The surface this binder covers is a helical face of a DUF2508 domain-containing protein from Bacillota, along with loops near both ends of the chain. It mixes aromatic and aliphatic side chains with charged ones. The binder is an antibody Fv.

Target sequence: MPKTAAREQHVNASDLSPEQQKLLRDVLKAREEWRAAHSYFNNASDPALVDHAILLLEAAERKYMFLLKEAKAQGLTVDAF

Starting design: VH: EVKLVESGGDLVKPGGSLKLSCAASGFSFDDYGMSWVRQTPDKRLEWVATINQDEDKPYYPDSVKGRFTISRDNAKNTLYLQIDSLKSEDTAIYFCARLTLTLGMDYWGQGTSVTVSS VL: DIVMTQSPATLSVTPGDRVSLSCRASQTVKHDLHWYQQKSHESPRLLIKFASRPESGIPSRFSGSGSGSDFTLSINSVEPEDVGVYYCQNSYDFPLTFGGGTKLEIK

Structure prediction before any mutation:
Amino acid sequence: MPKTAAREQHVNASDLSPEQQKLLRDVLKAREEWRAAHSYFNNASDPALVDHAILLLEAAERKYMFLLKEAKAQGLTVDAF
Amino acid sequence: EVKLVESGGDLVKPGGSLKLSCAASGFSFDDYGMSWVRQTPDKRLEWVATINQDEDKPYYPDSVKGRFTISRDNAKNTLYLQIDSLKSEDTAIYFCARLTLTLGMDYWGQGTSVTVSS
Amino acid sequence: DIVMTQSPATLSVTPGDRVSLSCRASQTVKHDLHWYQQKSHESPRLLIKFASRPESGIPSRFSGSGSGSDFTLSINSVEPEDVGVYYCQNSYDFPLTFGGGTKLEIK
């Protein structure tokens, strides 16, 4: 997984509604969960664990992609990588 | 059906500039990162630019940094590559590709040909 | 930069042969390695992701193995339609890099 710098939202957090603030937190948490799932996959050596790790990675990707779409719909900018 | 169609390739002189376009259809364009990959006459593939799903975070290899500018217009479902200070080594077929979150390229366009000749 | 080295440069085979194409990385890419197929006059096509996961719609005769720095693409019974060039790609770190390709041809 290429390393990318975390990117803050282009708007001040105090300018966001409570719902937007929660969405931003959820997106950033999902990104960290996805990064963790990818790291787990990359460090798995047991074939049975590799199969498990890829399923976790795919699930994390789907959740993260969904939240990125929701954030975009509300004008929030997050670096996906 | 995912479709990517590149255009704008041309014969240009060294030092010139060119802007390539890639029209996307069949998927939600603004949900995906996008890349440009070129294939030189010797058939080697070289990644030259990536942009995230928003219009604001580009990535480049050192070989093209400062001369290439990737951009996208999500309202028009179009990806762009501005190529400045063209060199003979920029001669290639330029492909547009859809990028997965794990940086694989799961769909490619047909390519557009750029030839830099004095 | 992670250098991807593919061998052999050209592989001439008879239909039905089992073949193996090698890709080596200059440093570990763990499982972040993808394989592409490019047929004559066509664009590359994603074939195998994460070293070993076939993309949807890819014939079962294609498989990938390896991790770290040594990877193999295998075709267990080559068909004439498999003629083309095969590339591996690093996605572990920027810059994203491709191997030089292995040309598969029918003799």
């Amino acid at each position: 997984m290429p390393k990318t710098a975390a990117r803050e939202q282009h708007v001040n957090a105090s300018d966001l509604s409570p719902e937007q603030q929660k969405l931003l937190r959820d997106v950033l948490k999902a990104r960290e969960e996805w990064r963790a799932a990818h790291s787990y996959f990359n460090n798995a050596s047991d074939p049975a664990l590799v199969d498990h790790a890829i399923l976790l990675l795919e699930a994390a990707e789907r959740k993260y992609m969904f939240l990125l779409k929701e954030a975009k719909a509300q004008g929030l900018t997050v670096d996906a990588f | 059906e995912v479709k990517l169609v590149e255009s704008g390739g041309d014969l240009v002189k060294p030092g010139g500039s060119l802007k390539l376009s890639c029209a996307a259809s069949g998927f939600s364009f603004d949900d995906y990162g996008m890349s440009w990959v070129r294939q030189t006459p010797d058939k080697r593939l070289e990644w030259v630019a990536t942009i995230n799903q928003d219009e604001d975070k580009p990535y480049y290899p050192d070989s093209v940094k400062g001369r290439f500018t990737i951009s996208r217009d999500n309202a028009k479902n179009t990806l762009y590559l501005q190529i400045d200070s063209l060199k003979s080594e920029d001669t290639a077929i330029y492909f547009c590709a859809r990028l997965t979150l794990t940086l694989g390229m799961d769909y490619w366009g047909q390519g557009t040909s750029v030839t830099v000749s004095s | 930069d992670i250098v991807m080295t593919q061998s052999p440069a050209t592989l001439s085979v008879t239909p039905g042969d089992r073949v193996s194409l090698s890709c080596r990385a200059s440093q570990t890419v763990k499982h972040d390695l993808h394989w592409y197929q490019q047929k004559s006059h066509e664009s590359p096509r994603l074939l195998i992701k994460f070293a070993s996961r076939p993309e949807s719609g890819i014939p079962s005769r294609f498989s990938g193995s390896g991790s770290g720095s040594d990877f193999t693409l295998s075709i267990n019974s080559v068909e004439p339609e498999d003629v083309g060039v095969y590339y591996c790609q690093n996605s572990y770190d920027f810059p994203l890099t491709f191997g030089g390709g292995t040309k598969l041809e029918i003799k």

H: and L: mark the binder's heavy and light chains, and residues without a prefix belong to the target. Numbering runs sequentially along each chain, not by an antibody scheme. Every structure and binding outcome here is computed, and none is measured. The starting design has no reliably modelled position on the target.

## Step 1: CDR-H1 and CDR-L3

Q: Is H:D31->G + L:Y92->H likely to strengthen binding?

A: No, it is probably neutral. One substitution removes a negative charge and the other shrinks an aromatic ring, but the binder still has no dependable placement. The starting design stays.

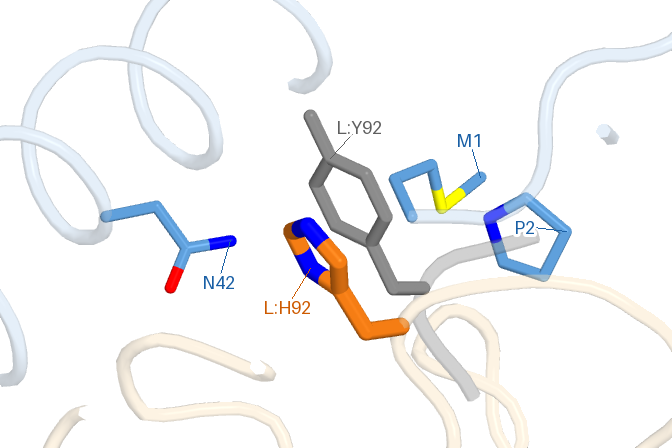
L:Y92->H near M1, P2 and N42; in all close-ups the old side chain is gray, the new one orange and the target's residues blue. The close-ups each come from a single predicted structure, whose polar contacts are dashed; the discussion ignores those that don't recur across predictions.

## Step 2: CDR-H1 and CDR-H3

Q: What does H:D30->W + H:L101->R do to the strength of the complex?

A: It is predicted to weaken it. The pair adds a bulky ring and swaps a hydrophobic side chain for a charged one. Neither version docks convincingly, so contacts cannot explain the drop.

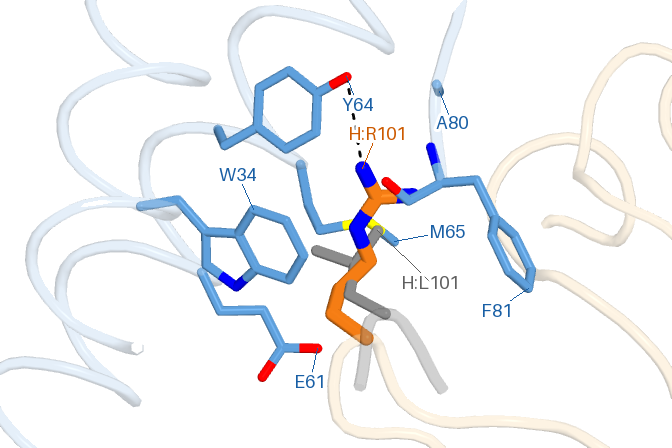
H:L101->R with W34, E61, Y64 and M65.

## Step 3: CDR-H2

Q: Does H:K57->E gain or lose affinity compared with the best design so far?

A: It loses predicted affinity. Reversing this charge appears unfavorable, though without a reliable complex no target partner can be identified. The lysine stays.

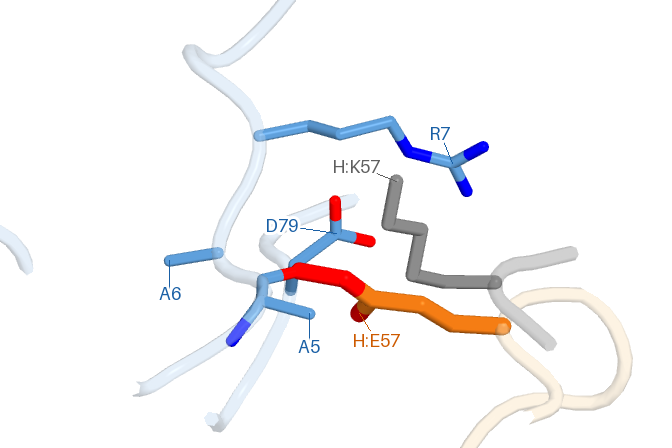
H:K57->E with A5, R7 and D79.

## Step 4: CDR-H1 and CDR-H2

Q: Is H:D31->V + H:N52->D likely to strengthen binding?

A: Yes, likely, and the binder now settles into a well-defined position. H:V31 rests against M65, L68, K69 and K72. Valine plausibly suits this patch because methionine, leucine and the stems of lysines all offer nonpolar surface. H:D52 lies against F81, despite the like charge of nearby D79. Neither substitution can be credited alone, and both enter the new best design.

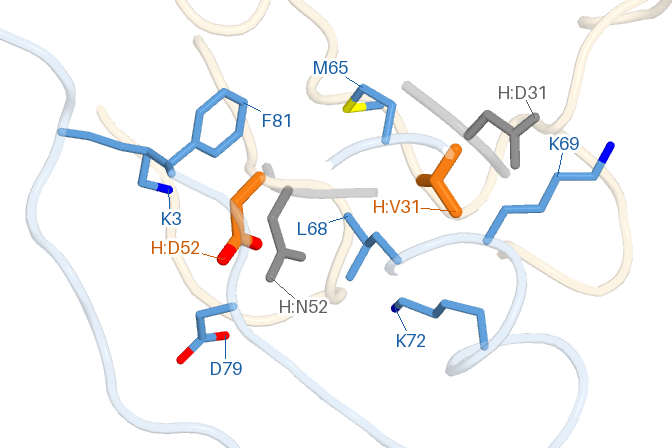
H:D31->V + H:N52->D with M65, L68, K69, K72, D79 and F81.

## Step 5: CDR-H2 and CDR-L3

Q: What does H:Y59->N + L:Y92->E do to the strength of the complex?

A: Nothing notable, by prediction. H:59 makes no consistent contact with either side chain, and L:92 only grazes M1. Elsewhere L:K30 loses its hydrogen bond to N43, at no clear net cost. The pair is not kept.

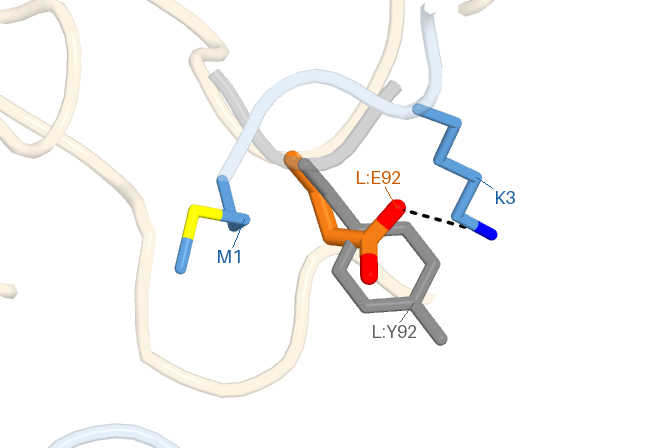
L:Y92->E with M1 and K3.

## Step 6: CDR-H1

Q: Does H:D30->L gain or lose affinity?

A: Neither; predicted affinity is conserved. Leucine lies against K72 as aspartate did, and adds a backbone hydrogen bond to it. H:D54 gains a salt bridge with R31 and a hydrogen bond to Y64, while H:V31 leaves K72 and H:D52 leaves F81. These changes seem to cancel, and H:D30 stays.

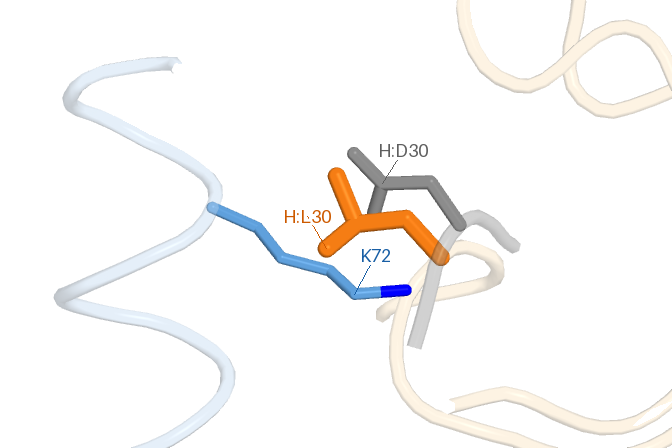
H:D30->L beside K72.

## Step 7: CDR-H1

Q: Is H:S28->T likely to strengthen binding?

A: No, it is probably neutral. Threonine keeps serine's packing against K69 but drops the hydrogen bond, suggesting that this bond contributes little. Serine stays.

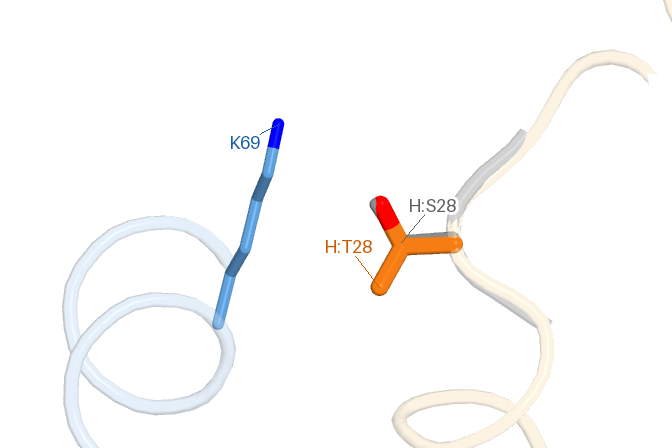
H:S28->T beside K69.

## Step 8: CDR-H1 and CDR-H2

Q: What does H:Y32->R + H:K57->L do to the strength of the complex?

A: It weakens the modelled complex, and the binder's placement becomes uncertain. H:Y32 had leaned on M65, and H:K57 had formed a salt bridge with D79. Either loss could matter, although step 3 also favors lysine at H:57. Both original residues stay.

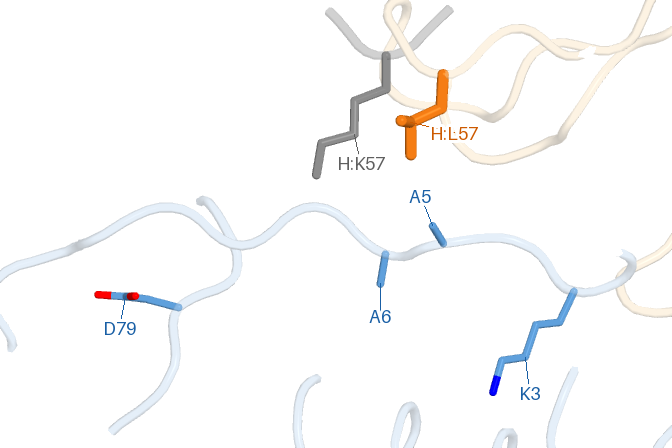
H:K57->L with K3, A5 and D79.

## Step 9: CDR-H3 and the light framework

Q: Does H:L101->A + L:K49->Y gain or lose affinity?

A: It loses a great deal of predicted affinity and no longer docks reliably. H:L101 had nestled among W34, E61, Y64 and M65, a largely hydrophobic site that alanine is probably too short to fill. Tyrosine also cannot replace the salt bridge from L:K49 to E58, so the cause may be shared. The pair is discarded.

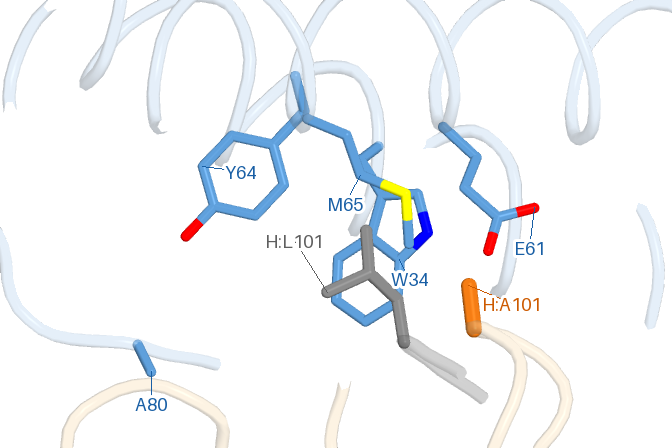
H:L101->A with W34, E61, Y64 and M65.

## Step 10: CDR-H3 and CDR-L2

Q: Is H:L103->P + L:R53->Y likely to strengthen binding?

A: No, it is probably neutral. Proline gives up leucine's contact with F81. Tyrosine still touches I54 but loses arginine's salt bridge with E58. The binder shifts and H:Q53 reaches L68, which may offset some of the losses. Neither substitution is kept.

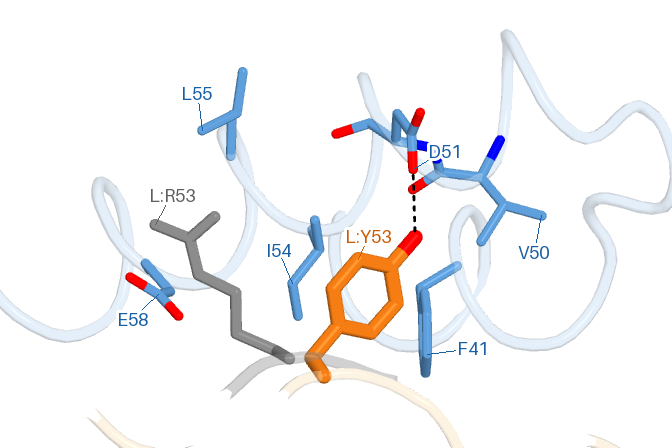
L:R53->Y with F41, I54 and E58.

## Step 11: CDR-H3 and CDR-L2

Q: What does H:L101->D + L:S52->N do to the strength of the complex?

A: It is predicted to weaken it sharply, leaving no dependable placement. Aspartate would put a negative charge into leucine's hydrophobic site, next to E61. L:S52 had only brushed V50 and I54, so H:101 is the likelier cause. All three variants replacing this leucine fare worse, though each carries a second substitution. H:L101 stays.

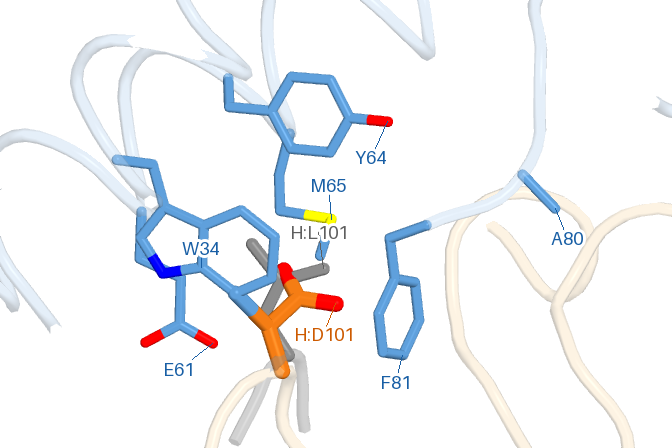
H:L101->D with W34, E61, Y64 and M65.

## Step 12: CDR-H3 and CDR-L2

Q: Does H:T102->N + L:R53->N gain or lose affinity?

A: Neither; the prediction hardly moves. H:102 makes only glancing contacts in both forms. L:N53 keeps the packing on I54 and trades the salt bridge with E58 for a hydrogen bond. As in step 10, that bridge looks dispensable. The best design so far is unchanged.

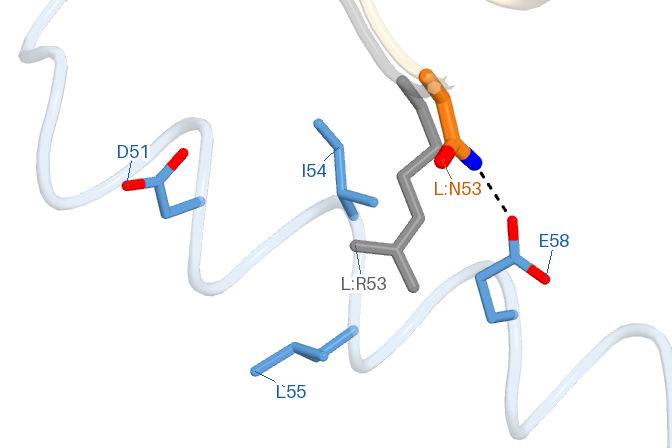
L:R53->N with I54 and E58.

## Step 13: CDR-L2

Q: Is L:F50->S likely to strengthen binding?

A: Yes, and the predicted gain is large. Phenylalanine had touched F41 and L57, whereas serine touches only F41. L:R53 now forms a salt bridge with E61, while L:K49 loses its bridge with E58 and H:S28 loses its hold on K69. The ring may have crowded the helix, with the smaller side chain letting its neighbors settle better. L:S50 is carried forward.

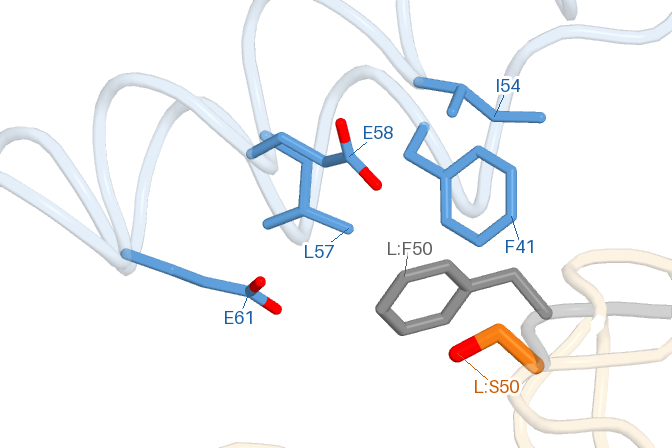
L:F50->S with F41, L57, E58 and E61.

## Step 14: CDR-H1 and CDR-L1

Q: What does H:S28->D + L:H31->R do to the strength of the complex?

A: It strengthens the predicted complex. Where serine had been just skimming K69, H:D28 makes a salt bridge. L:R31 keeps histidine's contacts with F41 and N42 and adds a hydrogen bond to the backbone of A44, as suits a long side chain rich in donors. The binder also shifts, and L:R53 meets L57. Either substitution may help, and both are kept.

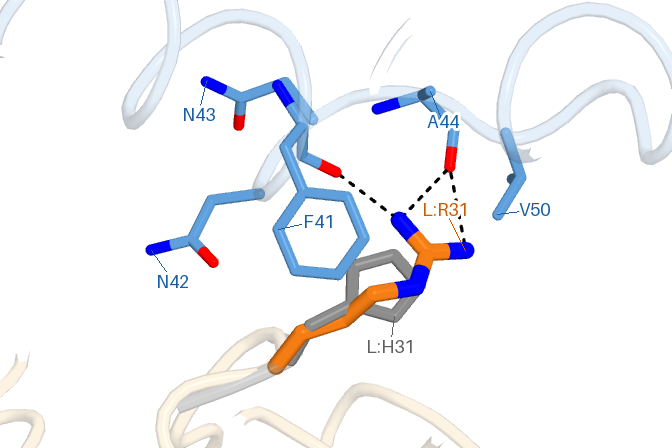
L:H31->R with F41, N42 and A44.

## Step 15: CDR-H2

Q: Does H:Q53->N + H:D54->N gain or lose affinity?

A: It gains predicted affinity. H:Q53 had only skirted L68 and K72, but the shorter H:N53 hydrogen bonds to the backbone of V78 and A80 and fits against D79 and A80. H:D54 had a salt bridge with K72 but sat near the like charge of D79. Neutral H:N54 hydrogen bonds to both, probably easing that repulsion.

H:K57 also regains its bridge with D79, which had lapsed since step 8, while H:D28 lets go of K69 and H:V31 leaves M65. The two asparagines are carried forward together.

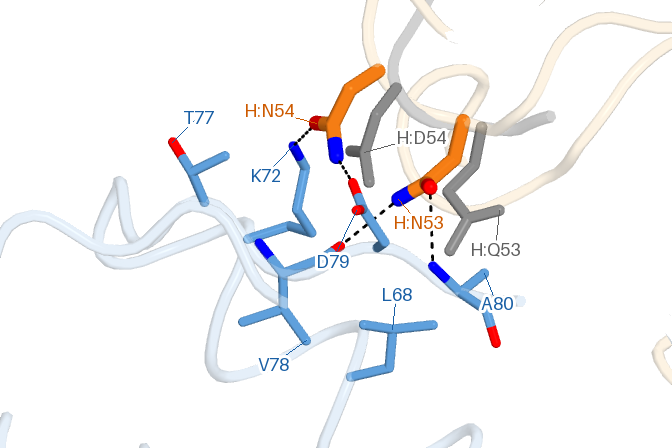
H:Q53->N + H:D54->N with K72, V78, D79 and A80.

## Step 16: CDR-H2 and CDR-L2

Q: Is H:D56->E + L:S50->F likely to strengthen binding?

A: No, it probably weakens it. H:D56 had been close to D79, while glutamate makes no lasting contact. The restored ring touches F41, I54, L57 and E61, but L:R53 loses its salt bridge with E61. This mirrors step 13 and points to the ring, although the pair does not isolate it. More contact need not mean a better fit, and neither substitution is kept.

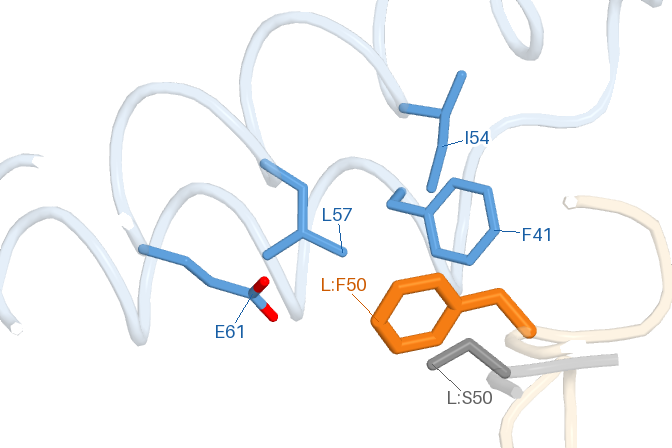
L:S50->F with F41, I54, L57 and E61.

## Step 17: CDR-L1

Q: What does L:D32->S do to the strength of the complex?

A: It is expected to weaken it. Aspartate hydrogen bonds to both H38 and N42, while serine scarcely reaches them. Those bonds probably need the longer carboxylate side chain, and L:D32 stays.

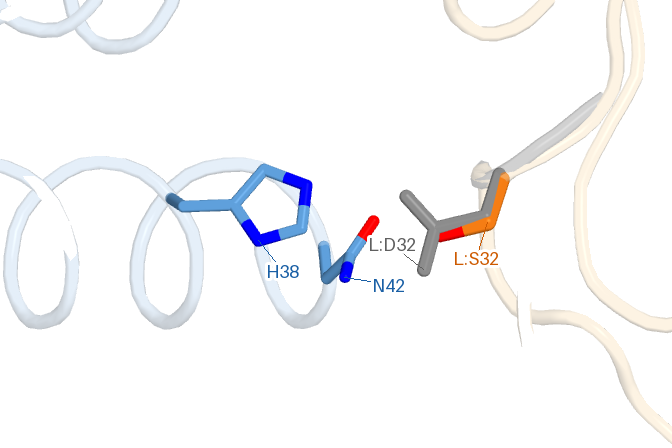
L:D32->S with H38 and N42.

## The resulting design

The best design overall comes from step 15. It carries H:S28->D + H:D31->V + H:N52->D + H:Q53->N + H:D54->N + L:H31->R + L:F50->S. Its interface is modelled with confidence, and it is predicted to bind far better than the start.

Final design: VH: EVKLVESGGDLVKPGGSLKLSCAASGFDFDVYGMSWVRQTPDKRLEWVATIDNNEDKPYYPDSVKGRFTISRDNAKNTLYLQIDSLKSEDTAIYFCARLTLTLGMDYWGQGTSVTVSS VL: DIVMTQSPATLSVTPGDRVSLSCRASQTVKRDLHWYQQKSHESPRLLIKSASRPESGIPSRFSGSGSGSDFTLSINSVEPEDVGVYYCQNSYDFPLTFGGGTKLEIK

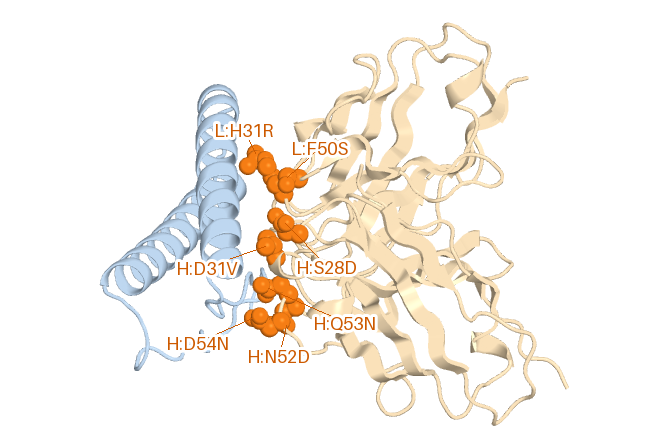
The whole final complex, with the target pale blue, the binder pale orange and side chains that differ from the start as orange spheres.

## What this target wants

On the helical face, the predictions favor hydrophobic side chains: leucine at H:101 among W34, E61, Y64 and M65, valine at H:31 against L68, K69 and K72, and tyrosine at H:32 on M65. Around the D79 loop they favor neutral amides at H:53 and H:54 and a lysine at H:57. Much of this evidence comes from paired substitutions.

On the light chain, single substitutions support a small residue at L:50, which goes with a salt bridge from L:R53 to E61, and aspartate at L:32 for H38 and N42. Arginine at L:31 appears to suit the exposed backbone at F41 and A44.

The predictions argue against a bulky ring at L:50, a tiny or charged residue at H:101, losing the positive charge at H:57, and shortening L:D32.